# Substitutions in a nanobody designed against a Moraxella surface adhesin

The target is a surface-adhesin E family protein from Moraxella atlantae: KDCEQVLSFFTKTYYAKAQKTADGKFYNSTVRQWKGDCANNKMSSQGYIYYTKGGSVVDSAQRNYNNWQTVYPDTVGESELNAACLLAGYRSTP

Our starting nanobody, numbered sequentially rather than by an antibody scheme, is: QVKLEESGGGLVQAGGSLRLSCAASGSISSISIMGWFRQAPGKEREFVADIFWRAGTTYYADSVKGRFTIYRDNYKNTVYLQMNSLKPEDTAVYYCNAQERLSFKDYWGQGTQVTVSS

Every structure here, and every effect of a sequence change, is inferred from computer predictions rather than measured.

## Phe52→Ile

We begin in the binder's CDR2, where Phe52 rests against the target's Tyr48, Ala61 and Arg63. Changing it to isoleucine seems to help predicted binding a great deal.

Ile52 keeps only the contact with Tyr48, but its neighbours adjust. Binder Ile33 now reaches Tyr48 and binder Asp50 hydrogen-bonds to target Asn67, while a few other contacts lapse. Perhaps the bulky ring was keeping the surfaces from settling together. This candidate becomes our baseline, the design we build on and compare against.

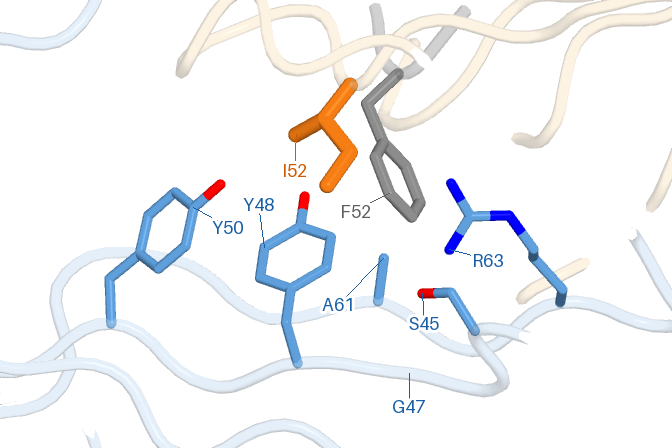
Phe52→Ile near target Tyr48, Ala61 and Arg63, with the old side chain in gray, the new in orange and target residues in blue. Each close-up shows one of several predicted models, with close polar atoms joined by dashes; the discussion ignores those that don't recur across predictions.

## Asn97→His

In CDR3, binder Asn97 only grazes the target's Tyr65. When we examine histidine here, predicted binding is essentially unaffected.

The new ring does lie against Tyr65, but binder Phe37 and Phe47 already cover that tyrosine, so another partner may add little. We keep asparagine.

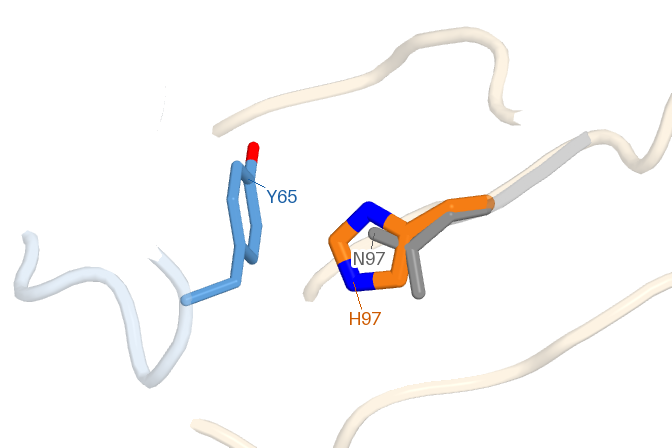
Asn97→His beside target Tyr65.

## Ser32→Asp

Binder Ser32, in CDR1, makes glancing contact with target Tyr48 and Ala61. The computed outcome of putting aspartate there is a large loss of binding.

Asp32 merely brushes target Ser60 and Ala61, and the contacts that binder Ile33, Asp50 and Arg54 gained with Ile52 disappear. A carboxylate is costly to take out of water without a partner, and this one may be unsettling the neighbouring loops. Serine stays.

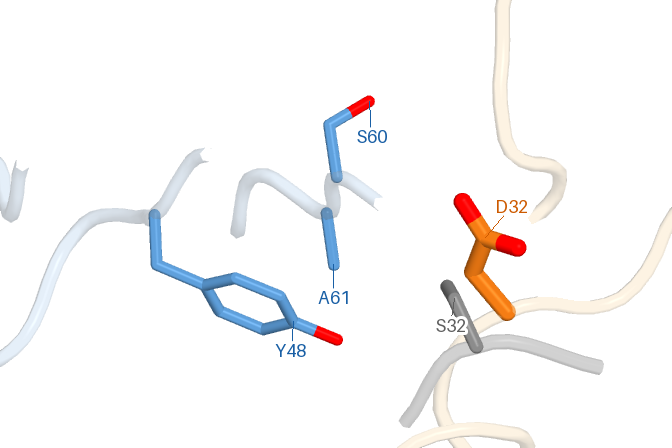
Ser32→Asp with target Tyr48, Ser60 and Ala61.

## Arg54→Trp

Back in CDR2, binder Arg54 forms salt bridges with target Asp23 and Asp59, lies against Thr21, and hydrogen-bonds to the backbones of Ala22 and Val58. The model suggests that tryptophan leaves affinity lower than before.

Trp54 spreads over Thr21, Ala22 and Asp23 and retains the backbone bond to Ala22. Both salt bridges go, along with the Val58 bond and all contact with Asp59. In this baseline, the large ring apparently cannot make up for them, so we keep arginine.

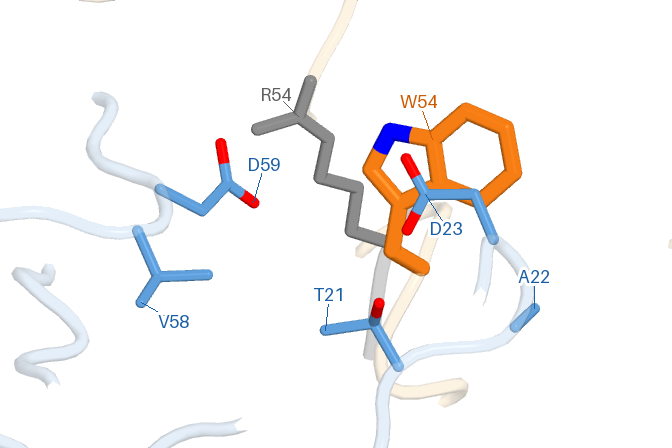
Arg54→Trp among target Thr21, Ala22, Asp23, Val58 and Asp59.

## Ser32→Gly

Now we return to binder Ser32, at the fringe of target Tyr48 and Ala61, and remove its side chain. Glycine seems not to matter for predicted binding.

The same faint contacts remain. That suggests the serine hydroxyl contributes little, and that aspartate's trouble came from the charge or bulk it added. The baseline stands.

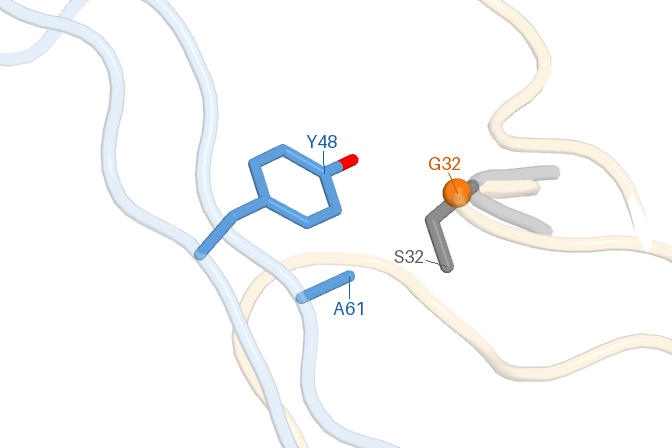
Ser32→Gly near target Tyr48 and Ala61.

## Phe104→Tyr

Binder Phe104, in CDR3, leans on target Gln62 while its backbone hydrogen-bonds to Asn64. Here we examine tyrosine, and modelled binding is about the same.

Tyr104 preserves both interactions and adds a hydrogen bond to Gln62. Such a bond may simply replace one that water would supply, for little net gain. We stay with phenylalanine.

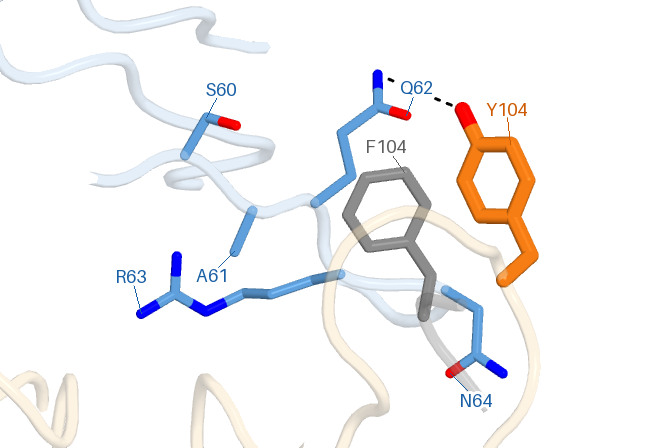
Phe104→Tyr alongside target Gln62 and Asn64.

## Phe104→Ile

Next, the same ring on target Gln62 gives way to a branched aliphatic side chain. The predicted outcome of isoleucine is no real change in binding.

The packing on Gln62 is lost, but the backbone bond to Asn64 survives. So the ring looks dispensable, and we have no reason to change the baseline.

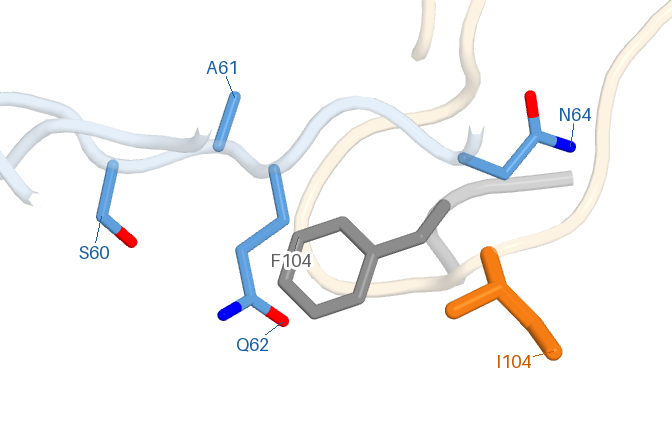
Phe104→Ile with target Gln62 and Asn64.

## Asp50→Ala

Binder Asp50, in CDR2, forms a salt bridge with target Arg63, hydrogen-bonds to Tyr65 and Asn67, and also sits against the tyrosine. The model suggests that alanine leaves affinity far lower.

This candidate cannot be placed on the target with any confidence, so we have no new contacts to read. A methyl group offers neither charge nor hydrogen bonds, and the likely cost is that whole polar network. We keep aspartate.

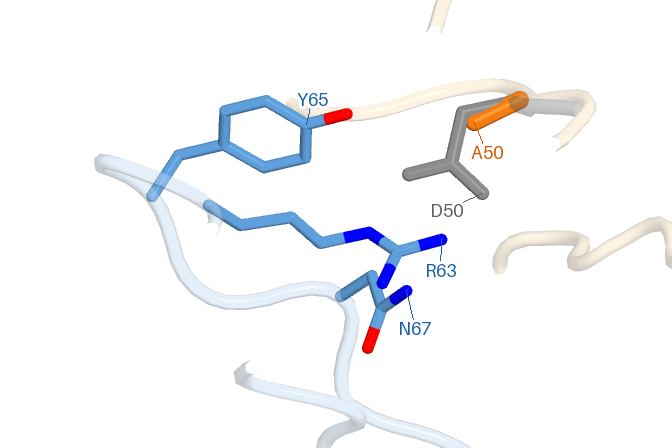
Asp50→Ala laid onto the baseline's pose, with target Arg63, Tyr65 and Asn67.

## Gln99→Ile

In the current baseline, binder Gln99 of CDR3 only skims target Gln62, Arg63 and Asn64. Isoleucine seems to make little difference to predicted binding.

Ile99 nestles against Arg63 and Tyr65, and binder Asp106 comes up against Asn64, but binder Phe104 loses its backbone bond to that asparagine. The gains and the loss may roughly cancel. Glutamine remains.

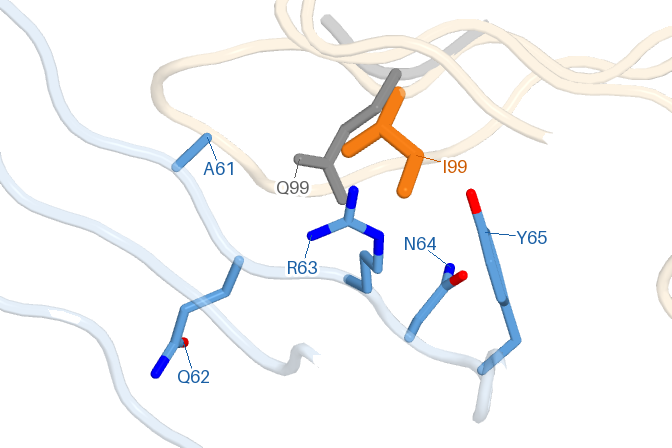
Gln99→Ile near target Gln62, Arg63, Asn64 and Tyr65.

## Ile52→Glu

We come back to binder Ile52, whose one packing partner is target Tyr48. With glutamate in its place, predicted binding is enhanced.

Glu52 still lies against Tyr48, and it adds salt bridges to target Arg32 and Arg63, packing on Arg63, and a hydrogen bond to target Tyr50. Nearby, binder Thr57 bonds to Tyr50, binder Tyr59 bonds to Arg32, and binder Ala55 meets target Tyr27. Binder Arg54 does give up its salt bridge to Asp59.

Why might glutamate suit this spot? Like isoleucine, it avoids the bulk of the original ring, and it also delivers a negative charge to two arginines. This candidate is our new baseline.

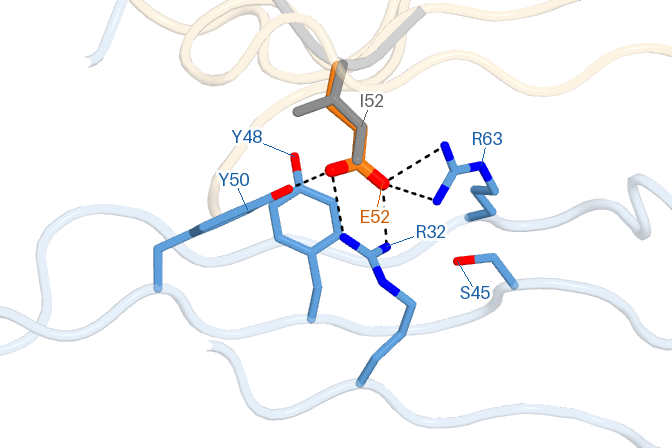
Ile52→Glu among target Arg32, Tyr48, Tyr50 and Arg63.

## Asp50→Lys

With Glu52 in place, binder Asp50 still engages target Arg63, Tyr65 and Asn67. The computed outcome of reversing its charge with lysine is a severe loss of binding.

Again the prediction finds no reliable arrangement of the two proteins. Lysine removes the carboxylate and would probably put a positive charge beside Arg63. We discard this substitution.

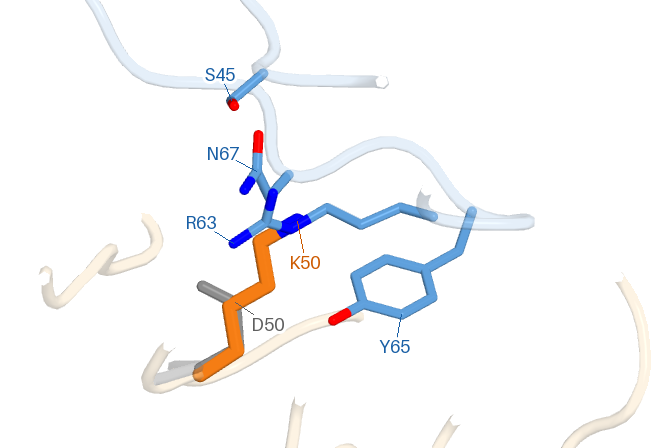
Asp50→Lys superimposed on the baseline's pose, with target Arg63, Tyr65 and Asn67.

## Tyr59→Phe

Binder Tyr59, in CDR2, hydrogen-bonds to target Arg32 and lies across Trp34, Ser45, Arg63 and Asn67. The model suggests that phenylalanine leaves affinity about where it was.

Phe59 loses the hydrogen bond, but it rests against Arg32 and keeps all the other packing. The ring, then, probably matters more than the hydroxyl. Tyrosine stays.

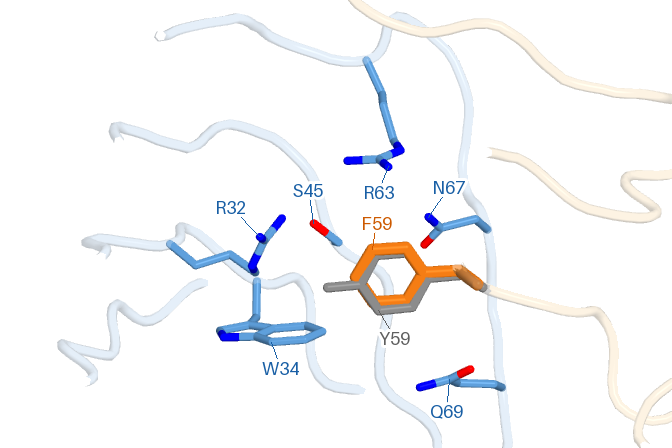
Tyr59→Phe against target Arg32, Trp34, Ser45, Arg63 and Asn67.

## Arg54→Lys

Binder Arg54 now has a salt bridge to target Asp23, packing on Thr21 and Asp59, and bonds to the backbones of Ala22 and Val58. It also sits near the like charge of target Lys25. Lysine here seems to have little bearing on predicted binding.

Lys54 reproduces everything but the Val58 bond, so arginine's guanidinium group appears to offer nothing special. The baseline is unchanged.

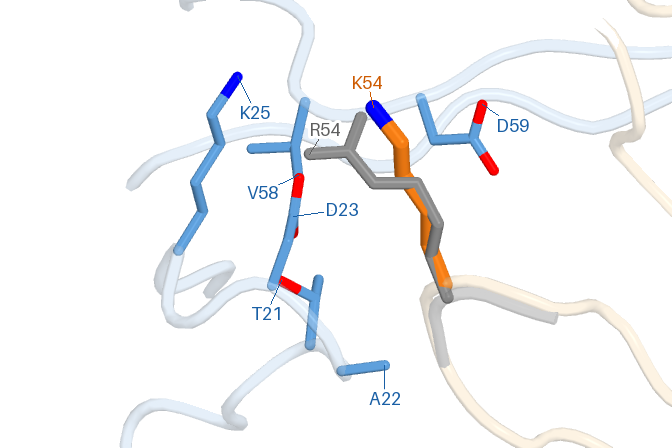
Arg54→Lys with target Thr21, Ala22, Asp23, Lys25, Val58 and Asp59.

## Phe104→Trp

In this baseline, binder Phe104 touches both Gln62 and Asn64 of the target and retains its backbone bond to Asn64. We examine tryptophan, and computed binding is practically unaffected.

The larger ring finds the same partners and no new ones. That fits a position with room to spare but no pocket to fill. We keep phenylalanine.

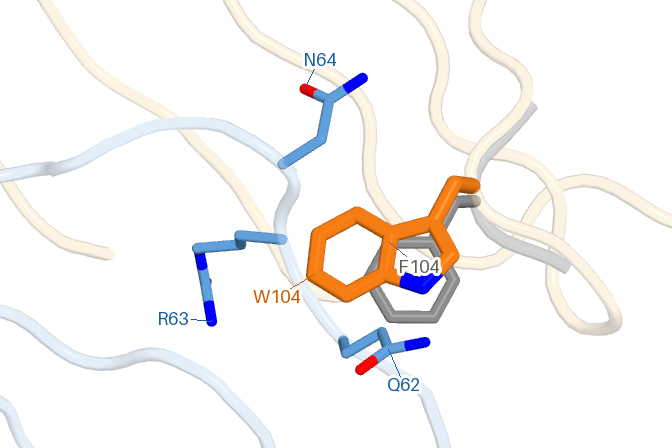
Phe104→Trp beside target Gln62 and Asn64.

## Arg54→Tyr

Now tyrosine replaces binder Arg54, which pairs with target Asp23 and sits close to Lys25. The predicted outcome is no appreciable change in binding.

Tyr54 lies against Thr21, Asp23 and Asp59 and keeps the backbone bond to Ala22. The salt bridge and the Val58 bond go, but so does the like-charge pairing with Lys25, and binder Ser32 gains a hydrogen bond to Asp59.

Evidently a positive charge is not essential here. Tryptophan may have fared worse because it is larger, or because it displaced an arginine that then had an additional salt bridge. The baselines differ, so we cannot separate these explanations. Arginine stays.

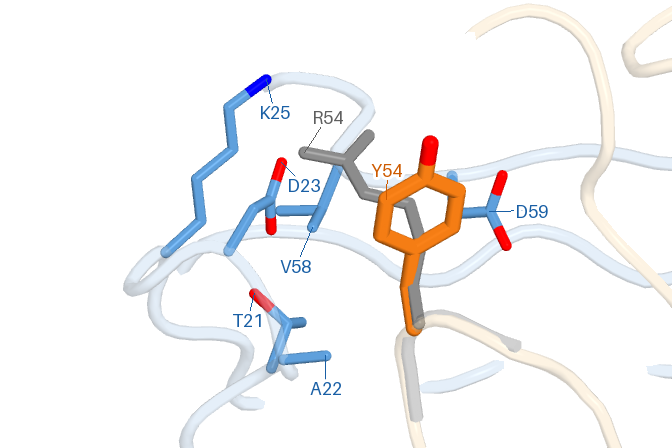
Arg54→Tyr among target Thr21, Ala22, Asp23, Lys25 and Asp59.

## Asp50→His

Histidine can also make hydrogen bonds, and here it takes the place of binder Asp50 among target Arg63, Tyr65 and Asn67. The model suggests that it leaves affinity much lower than before.

His50 keeps only a hydrogen bond to Tyr65. The disruption spreads: binder Glu52 loses its hold on Arg63, and binder Phe47 comes away from Tyr65. Hydrogen bonding alone apparently cannot stand in for a compact negative charge. We retain aspartate.

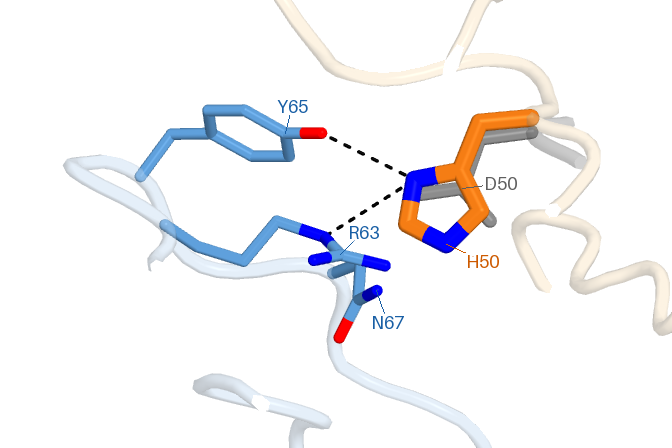
Asp50→His with target Arg63, Tyr65 and Asn67.

## Thr57→Leu

Binder Thr57, in CDR2, hydrogen-bonds to the target's Tyr50. Switching to leucine seems not to matter for predicted binding.

Leu57 loses that bond and only grazes target Arg32 and Tyr50, while binder Tyr59 picks up a contact with Gln69. The threonine bond is probably a minor one, perhaps because Glu52 also engages that tyrosine. The baseline holds.

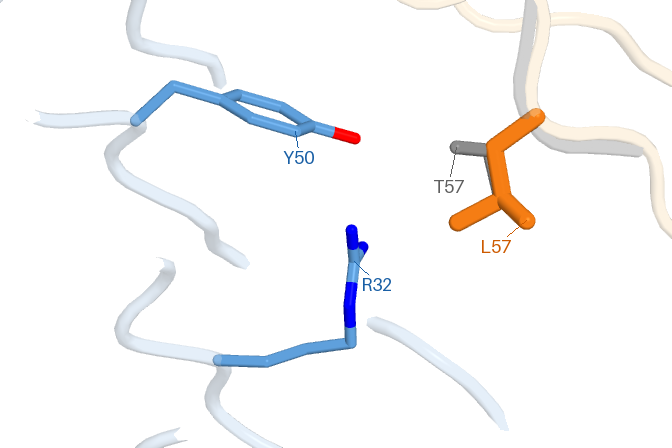
Thr57→Leu near target Arg32 and Tyr50.

## Phe104→Tyr, with Glu52 present

We revisit tyrosine at binder Phe104, whose ring now meets both target Gln62 and Asn64. Modelled binding is again largely unaffected.

Tyr104 keeps the packing on Gln62 and the backbone bond to Asn64, but loses the packing on Asn64 and this time makes no hydrogen bond to Gln62. Every side chain tried here preserves the backbone bond, which may explain the tolerance. Phenylalanine remains.

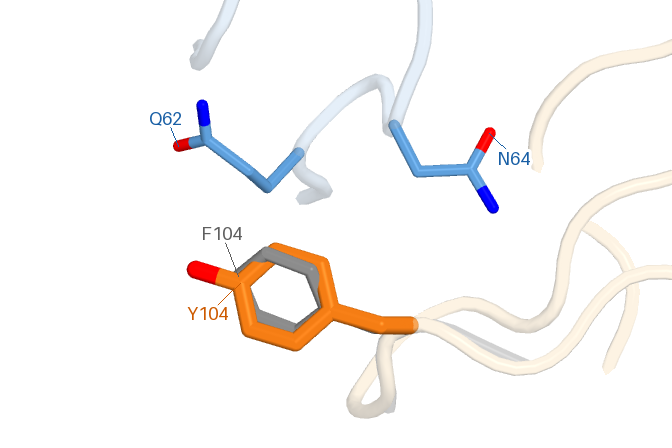
Phe104→Tyr in the Glu52 baseline, with target Gln62 and Asn64.

## Asp50→Tyr

Here tyrosine replaces binder Asp50, the partner of target Arg63, Tyr65 and Asn67. The computed outcome is a large loss of binding.

Tyr50 of the binder leans on Arg63 and Asn67 and hydrogen-bonds to the latter, but the salt bridge and the Tyr65 contacts are gone. Binder Phe47, Glu52 and Ala55 also lose packing, and a few new contacts elsewhere do not compensate. Small, positive and aromatic replacements all fare badly, which points to the carboxylate they all lack. Aspartate stays.

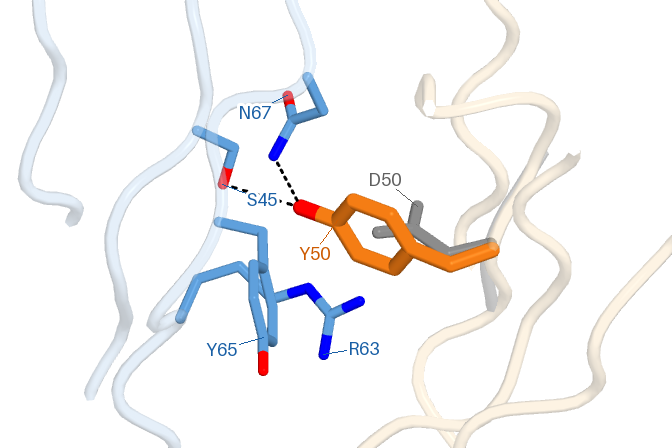
Asp50→Tyr among target Arg63, Tyr65 and Asn67.

## What this target wants from a binder

Our best design differs from the start only by Phe52→Glu, reached by way of isoleucine. It is predicted to bind far better than the starting nanobody, with a confidently modelled interface.

Its sequence is: QVKLEESGGGLVQAGGSLRLSCAASGSISSISIMGWFRQAPGKEREFVADIEWRAGTTYYADSVKGRFTIYRDNYKNTVYLQMNSLKPEDTAVYYCNAQERLSFKDYWGQGTQVTVSS

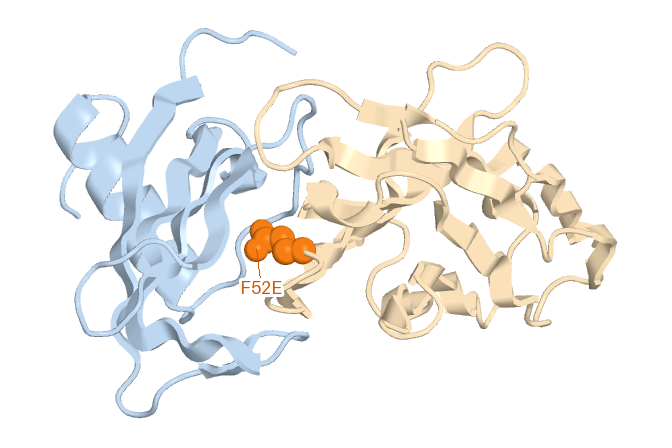
The final complex, with the target in pale blue, the binder in pale orange and the changed side chain, Glu52, as orange spheres.

Above all, the predictions favor two acidic side chains in the binder's CDR2. Aspartate at 50 ties together target Arg63, Tyr65 and Asn67. Glutamate at 52 bridges target Arg32 and Arg63 while engaging Tyr48 and Tyr50.

Around that pair, either tyrosine or phenylalanine at binder position 59 covers the patch by target Trp34. Binder Ile33 lies against Tyr48 and Arg63, framework Phe37 and Phe47 meet target Tyr65, and binder Asp62 and Arg101 pair with target Lys42 and Asp59 respectively. Those five are never varied, so their importance is untested.

The predictions allow more freedom elsewhere in the binder. With Glu52 present, position 54 accepts arginine, lysine or tyrosine. Position 104 takes any of the aromatics tried or isoleucine, and the substitutions at 57, 97 and 99 change little. Position 32 does well with a small, neutral residue.

What the predictions disfavor is losing the carboxylate at 50, keeping phenylalanine at 52, and, at least alongside Ile52, putting tryptophan at 54 or aspartate at 32. Negative charge is expected to help this binder where a target arginine is positioned to receive it.